Designing a small helical binder for CGI-121

The starting design was a minibinder of 67 residues, modelled against the kinase binding protein CGI-121 from Methanomicrobiales. It sat with its second helix along the target, while its first and third helices touched the edges of the site. All structures and changes in binding described here were computed, and none was measured at the bench.

Target sequence: MNGDTRTCEIRAATCWIADVPSFLSRLREIAKQFSTHLICFNADILAGKRHAEAALRYAVRSCRKGAAISNTLEMEALLYAAGSRQCNVAASFGIHDGENHLWVCCYPLSSGIWDALSADVSFTDGTGQDTIDGEKRDGLMKIFGITSEELGTLDNPEKIVDLVLERVALLEVQR

Starting binder: MKEEIKKELKELIEKYVEGAPDLDWIQYIAYNLAKDPEKIELIAEIFEEKGDELQEVLEKAKEKRKQ

This is the structural model for those sequences.
Amino acid sequence: MNGDTRTCEIRAATCWIADVPSFLSRLREIAKQFSTHLICFNADILAGKRHAEAALRYAVRSCRKGAAISNTLEMEALLYAAGSRQCNVAASFGIHDGENHLWVCCYPLSSGIWDALSADVSFTDGTGQDTIDGEKRDGLMKIFGITSEELGTLDNPEKIVDLVLERVALLEVQR
Amino acid sequence: MKEEIKKELKELIEKYVEGAPDLDWIQYIAYNLAKDPEKIELIAEIFEEKGDELQEVLEKAKEKRKQ
Repeated sequence: MNGDTRTCEIRAATCWIADVPSFLSRLREIAKQFSTHLICFNADILAGKRHAEAALRYAVRSCRKGAAISNTLEMEALLYAAGSRQCNVAASFGIHDGENHLWVCCYPLSSGIWDALSADVSFTDGTGQDTIDGEKRDGLMKIFGITSEELGTLDNPEKIVDLVLERVALLEVQR
Repeated sequence: MKEEIKKELKELIEKYVEGAPDLDWIQYIAYNLAKDPEKIELIAEIFEEKGDELQEVLEKAKEKRKQ
């Protein structure tokens, strides 16, 4: 039942992307070389590393039990991150042209993957990407339909993350 | 209008087949490039209605790249 014993690793990174399709082709090439999957989430939108980890976990489970919405783990993870079956909503949670702040996910963990990626992205410690300022909070509330009543006071920064993850979990039970 | 968008999608497939291993990724790229809600809706309709035709274009593009 809980058969996934493989591990993942998630790192914060930045990069400038001149052409999204070319960058995706490059990631797919590297992932194939290392027998892994690479998923890049837009860290400016995501509710931190916990959001990326949850999206990946649900996507893996969905694919394993044959209930996946999409044909690839990478796309499935974007759909879960967005809490949506709509590819246009999921697209906003991925990479875009120009400056990108990313959560880069590798699943399963593969030796040497991060050295290979260092030619394409600049890794960071992730502290800023885990921070949810007012603009990101408002965006998450709009995207996930979170009300001010649900959120309550602002003295617990983890509350917005918990609410987002509840919405992400709902995608698994909704078909 | 749909015929023009379908032609653009076929061209997109041929141009980006290496970065887009299946039609879901072509759809992702198409949405990323379109930006306009009305065009995005038409793209979604074309994928629903002509998915087999687009899949055939994708398979031919993959074969061409194996050379």

On the binder's second helix, Tyr28 lay against the target's Leu24, Met75, Leu78 and Ala91 and hydrogen bonded to the backbone of Ile95. Binder Trp25 covered the target's Leu24, Glu74 and Met75 and hydrogen bonded to Thr72, with binder Asp24, Ile29 and Tyr31 extending this face. On the first helix, Tyr16 touched target Pro21, and the backbone of Glu18 hydrogen bonded to target Arg28. Each step altered the current lead, the best design up to that point.

The first step put leucine in place of Trp25, phenylalanine in place of Lys39 and arginine in place of Gln67. Predicted binding was reduced, and the variant had no reliable pose. Of the three original residues, only the tryptophan had steady target contacts, which made its loss the likeliest cause, though not an isolated one.

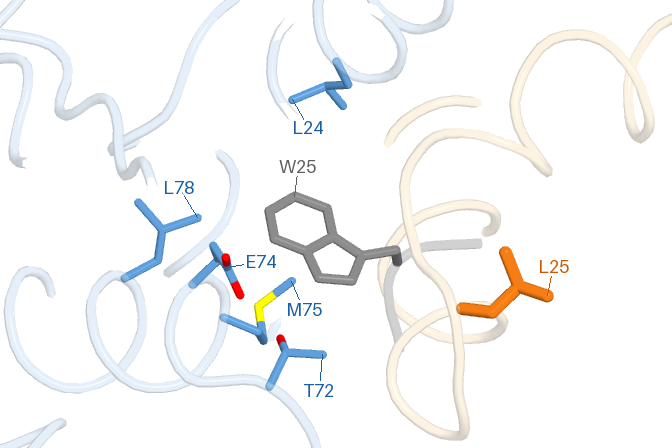
Leucine in place of binder Trp25 near target Leu24, Thr72, Glu74 and Met75, with the old side chain gray, the new one orange and target residues blue. Dashes in these pictures mark polar contacts in a single prediction; the text follows the consensus of the predictions, so the two can differ.

Next came aspartate in place of Glu18, isoleucine in place of Trp25 and valine in place of Tyr31, a set expected to hurt. The binder could not be placed with confidence. Two large rings had left the second helix, including the one against target Cys87 and Asn88, and the smaller side chains may have covered too little surface.

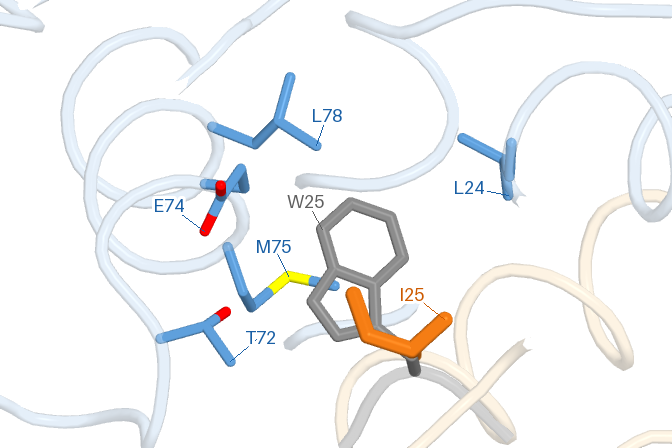
Isoleucine in place of binder Trp25, with target Leu24, Thr72, Glu74 and Met75.

With threonine in place of Gly19, leucine in place of Tyr28 and tyrosine in place of Ile40, predicted binding was weaker. No dependable pose emerged. Leucine may have filled the hydrophobic patch around target Met75 and Leu78 less well than a ring, but the other replacements, one at a contact with target Asn88, could also have mattered.

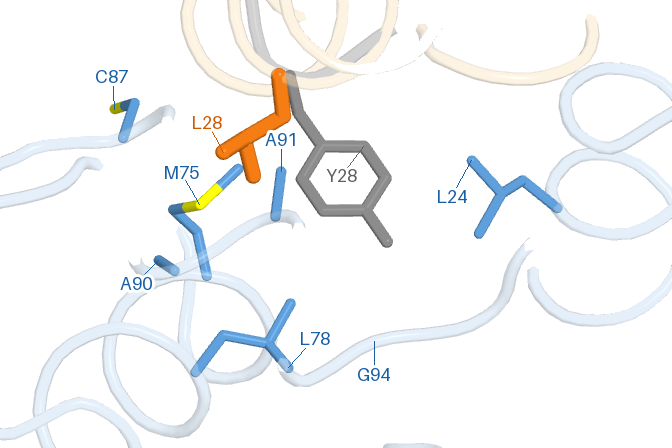
Leucine in place of binder Tyr28, laid onto the earlier design's pose beside target Leu24, Met75, Leu78 and Ala91.

The fourth step, with isoleucine in place of Tyr16, histidine in place of Val17 and valine in place of Ile29, was predicted to be harmful. Binder Tyr16 and Ile29 had both rested on target Pro21, so shrinking them together plausibly loosened that edge. The pose was too uncertain to check this.

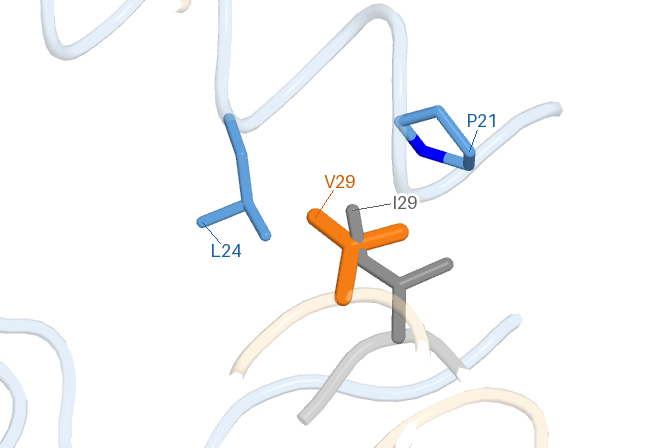
Valine in place of binder Ile29, next to target Pro21 and Leu24.

The fifth step put aspartate in place of Glu18, isoleucine in place of Gly19 and isoleucine in place of Tyr31. Predicted binding was greatly improved. Glycine had only grazed the target, whereas Ile19 lay against target Pro21 and Ser25 and added a backbone hydrogen bond to Arg28, alongside the one Asp18 retained. Binder Ile31 met target Asn88 and Ala91, where tyrosine had met Cys87 and Asn88.

Elsewhere, binder Gln27 reached target Cys87 and binder Ala44 reached target Asn88, while binder Asp24 and Ile29 lost their respective contacts with target Asn71 and Pro21. Filling the space beside the glycine was a plausible source of the gain, but the three replacements shared the credit. All were carried forward in the current lead.

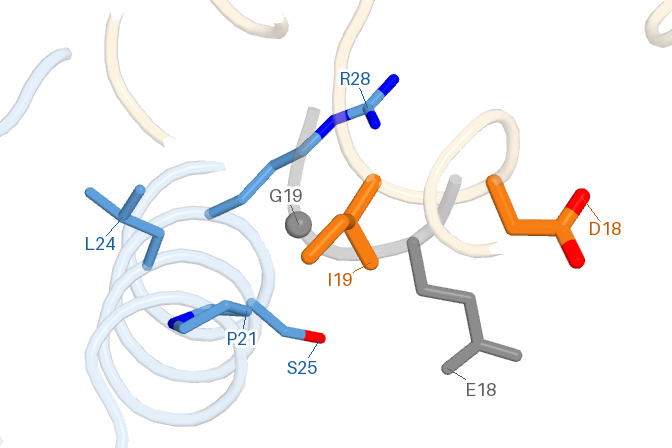
Isoleucine in place of binder Gly19 and aspartate in place of Glu18, with target Pro21, Leu24, Ser25 and Arg28.

Phenylalanine in place of Tyr16, tyrosine in place of Asp18 and tyrosine in place of Ile31 made predicted binding much weaker. Phe16 still touched target Pro21, and Tyr31 covered target Cys87, Asn88 and Ala91. Tyr18, however, lost the hydrogen bond to target Arg28, and binder Ala44 left target Asn88. Those losses seemed the likelier explanation.

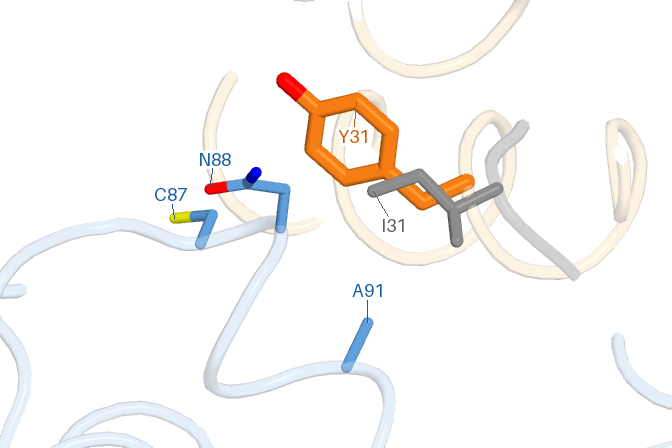
Tyrosine in place of binder Ile31, beside target Cys87, Asn88 and Ala91.

The seventh step put phenylalanine in place of Tyr28, and predicted binding was stronger. Removing the hydroxyl cost the hydrogen bond to the backbone of target Ile95, yet the ring stayed on target Leu24, Met75, Leu78 and Ala91 and now also pressed against Gly94 and Ile95. A buried hydroxyl must give up its bonds to water, and this one may not have repaid that cost. Phe28 joined the current lead.

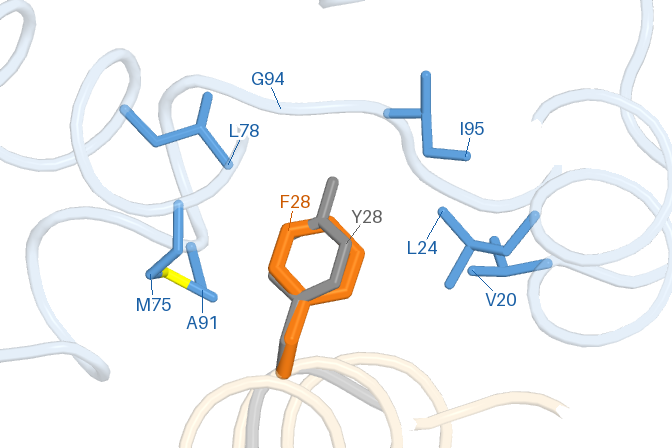
Phenylalanine in place of binder Tyr28, among target Leu24, Met75, Leu78, Ala91, Gly94 and Ile95.

Isoleucine in place of Trp25, this time alone, was predicted to destabilize the complex. It touched only Thr72 on the target, giving up the hydrogen bond there and the packing against Leu24, Glu74 and Met75. Binder Phe28 also slipped off target Gly94. New contacts from binder Pro21, Asp22 and Asp24 apparently could not make up for the broad indole ring.

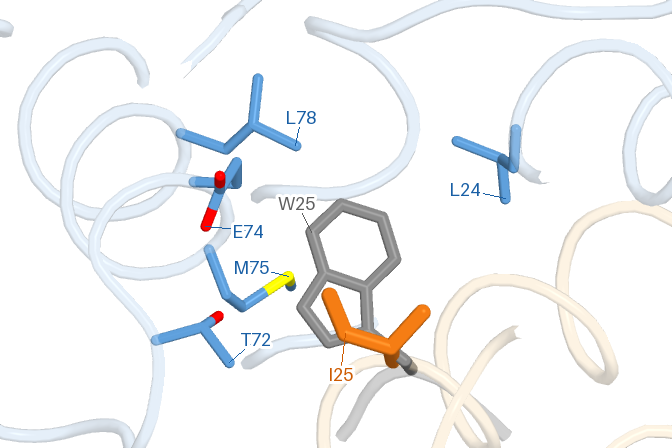
Isoleucine in place of binder Trp25, facing target Leu24, Thr72, Glu74 and Met75.

The ninth step combined asparagine in place of Tyr16, glycine in place of Trp25 and tyrosine in place of Phe28. Predicted binding was sharply reduced, with no trustworthy pose. That fitted the single replacements at positions 25 and 28, since the indole was gone and the hydroxyl was back. Glycine also tends to weaken helices.

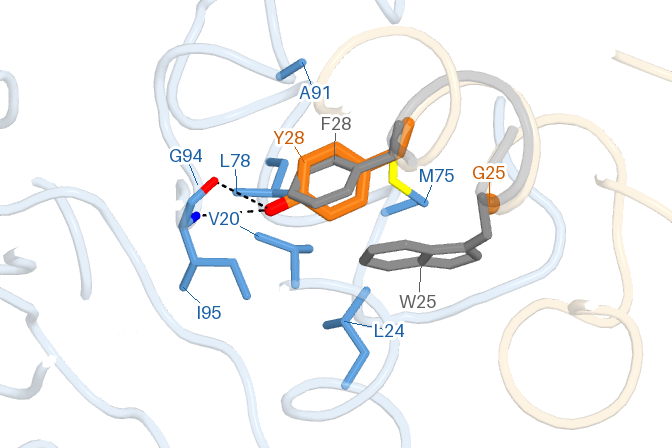
Tyrosine in place of binder Phe28 and glycine in place of Trp25, with target Leu24, Met75, Leu78 and Ile95.

Isoleucine in place of Asp18 was expected to hurt badly. The backbone hydrogen bond to target Arg28 disappeared, although binder Asp22 and Trp25 gained packing on target Asn71 and Thr72. Because the lost bond came from the backbone, the side chain's role was probably indirect. Aspartate may have favored the local shape needed, while its negative charge suited the nearby arginine.

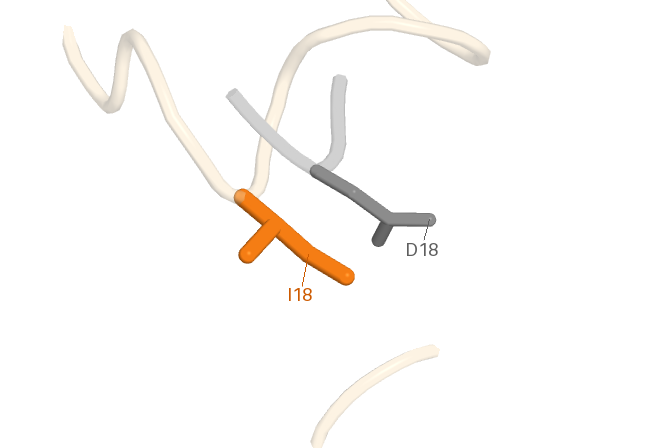
A close view of isoleucine in place of binder Asp18.

With serine in place of Asp18, leucine in place of Asp24 and isoleucine in place of Phe28, predicted binding was far weaker. Leu24 of the binder added target Ser70 to the aspartate's contacts with Met75 and Cys87. But Ser18 had no lasting contact, and Ile28 reached only target Met75 and Ala91. Either loss could have driven the decline.

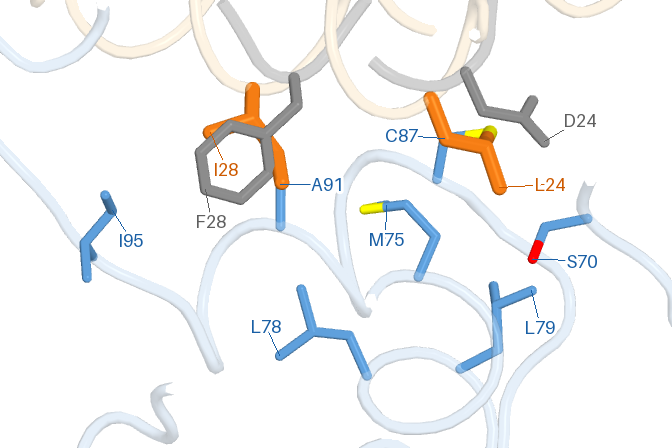
Isoleucine in place of binder Phe28 and leucine in place of Asp24, near target Ser70, Met75, Cys87 and Ala91.

The twelfth step put proline in place of Ile19, arginine in place of Gln27 and asparagine in place of Lys35, and was predicted to be very harmful. The complex could not be modelled confidently. Proline may have distorted the first helix where Ile19 had lain on target Pro21, Leu24 and Ser25, and neutral asparagine could not keep the lysine's salt bridge with target Asp97.

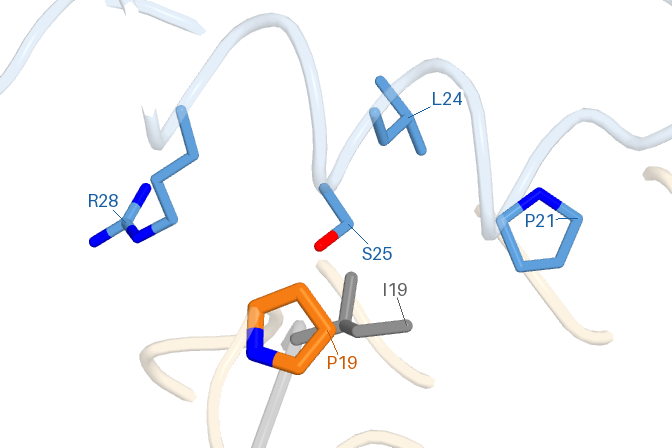
Proline in place of binder Ile19, with target Pro21, Leu24, Ser25 and Arg28.

Valine in place of Ile19 left predicted binding essentially unchanged. It kept the contacts with target Pro21 and Ser25, no longer reached Leu24, and made a backbone hydrogen bond to Arg28. Either branched hydrophobic side chain seemed adequate here, and the current lead kept isoleucine.

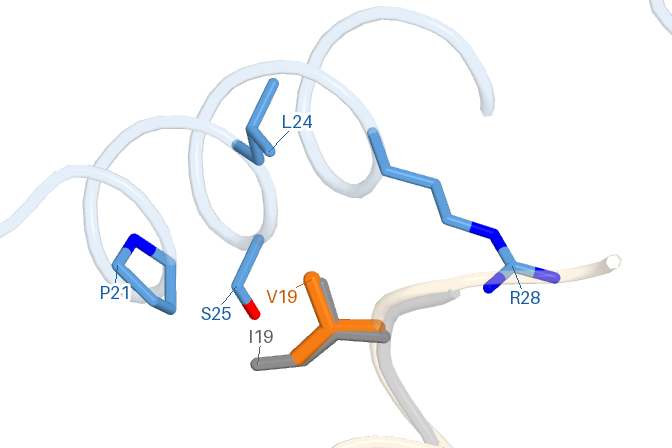
Valine in place of binder Ile19, beside target Pro21, Leu24, Ser25 and Arg28.

Glutamate in place of Asp18, isoleucine in place of Phe28 and methionine in place of Ala44 were together predicted to destabilize the complex severely. Met44 still touched target Asn88, but Glu18 lost its hold on target Arg28 despite keeping the charge. Ile28 again met only target Met75 and Ala91, and binder Ile31 lost Ala91. An underfilled central patch probably contributed.

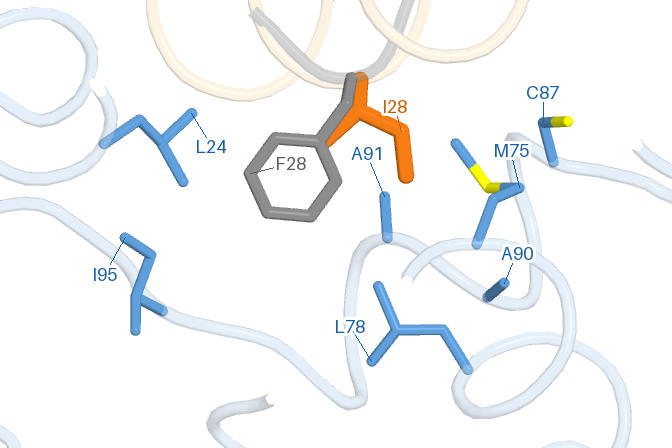
Isoleucine in place of binder Phe28, among target Leu24, Met75, Leu78 and Ala91.

Predicted binding was reduced with asparagine in place of Asp18, isoleucine in place of Asp24 and glycine in place of Ala44. Ile24 spread onto target Ile69 and Ser70, and binder Pro21 and Asp22 formed new hydrogen bonds to that target loop. These gains were apparently outweighed, as Asn18 and Gly44 made no consistent contact and binder Phe28 left target Leu78.

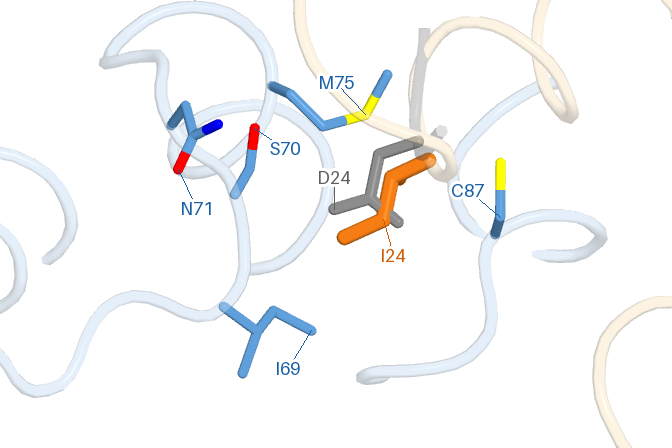
Isoleucine in place of binder Asp24, with target Ile69, Ser70, Asn71, Met75 and Cys87.

Arginine in place of Tyr16 gave weaker predicted binding. Both side chains rested on target Pro21, so the contacts did not explain the difference.

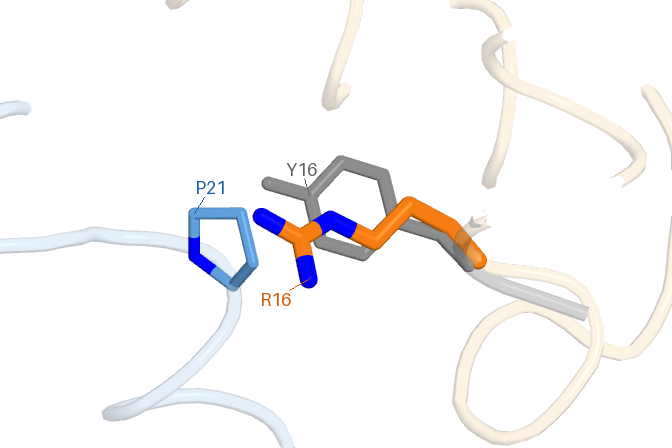
Arginine in place of binder Tyr16, next to target Pro21.

The best design overall came from the seventh step. It carried aspartate in place of Glu18, isoleucine in place of Gly19, phenylalanine in place of Tyr28 and isoleucine in place of Tyr31. Its interface was modelled with confidence, and its predicted binding was far stronger than that of the starting design.

Final binder: MKEEIKKELKELIEKYVDIAPDLDWIQFIAINLAKDPEKIELIAEIFEEKGDELQEVLEKAKEKRKQ

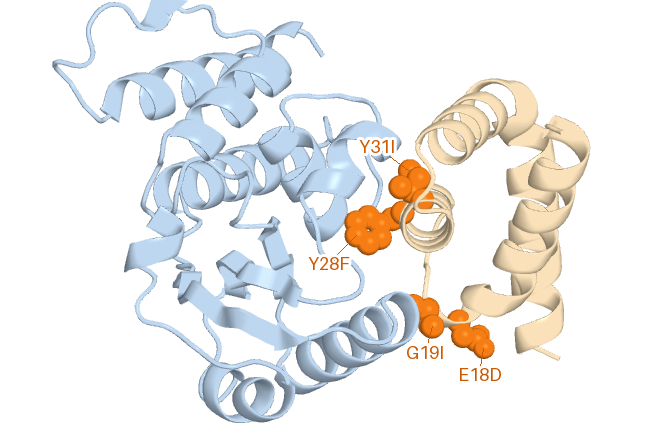
The whole final complex, with the target pale blue, the binder pale orange and the side chains that differ from the start as orange spheres.

For this target, the predictions favored two aromatic anchors on the binder's second helix: phenylalanine at 28, on the hydrophobic patch of target Leu24, Met75, Leu78, Ala91 and Ile95, and tryptophan at 25, combining broad packing with a hydrogen bond to target Thr72. On the first helix they favored aspartate at 18 near target Arg28, isoleucine or valine at 19 against target Pro21 and Ser25, and tyrosine over arginine at 16. Binder Ile31 and Ala44 beside target Asn88, and binder Lys35 paired with target Asp97, supported the edges, though none was tested alone.

The predictions argued against shrinking either anchor, restoring the hydroxyl at 28 or giving up Asp18. Proline at 19 also looked risky, although, like the smaller side chains at 28, it appeared only in combinations. Extra contacts with the target loop around Ser70 and Asn71 never made up for losses at the main binder positions.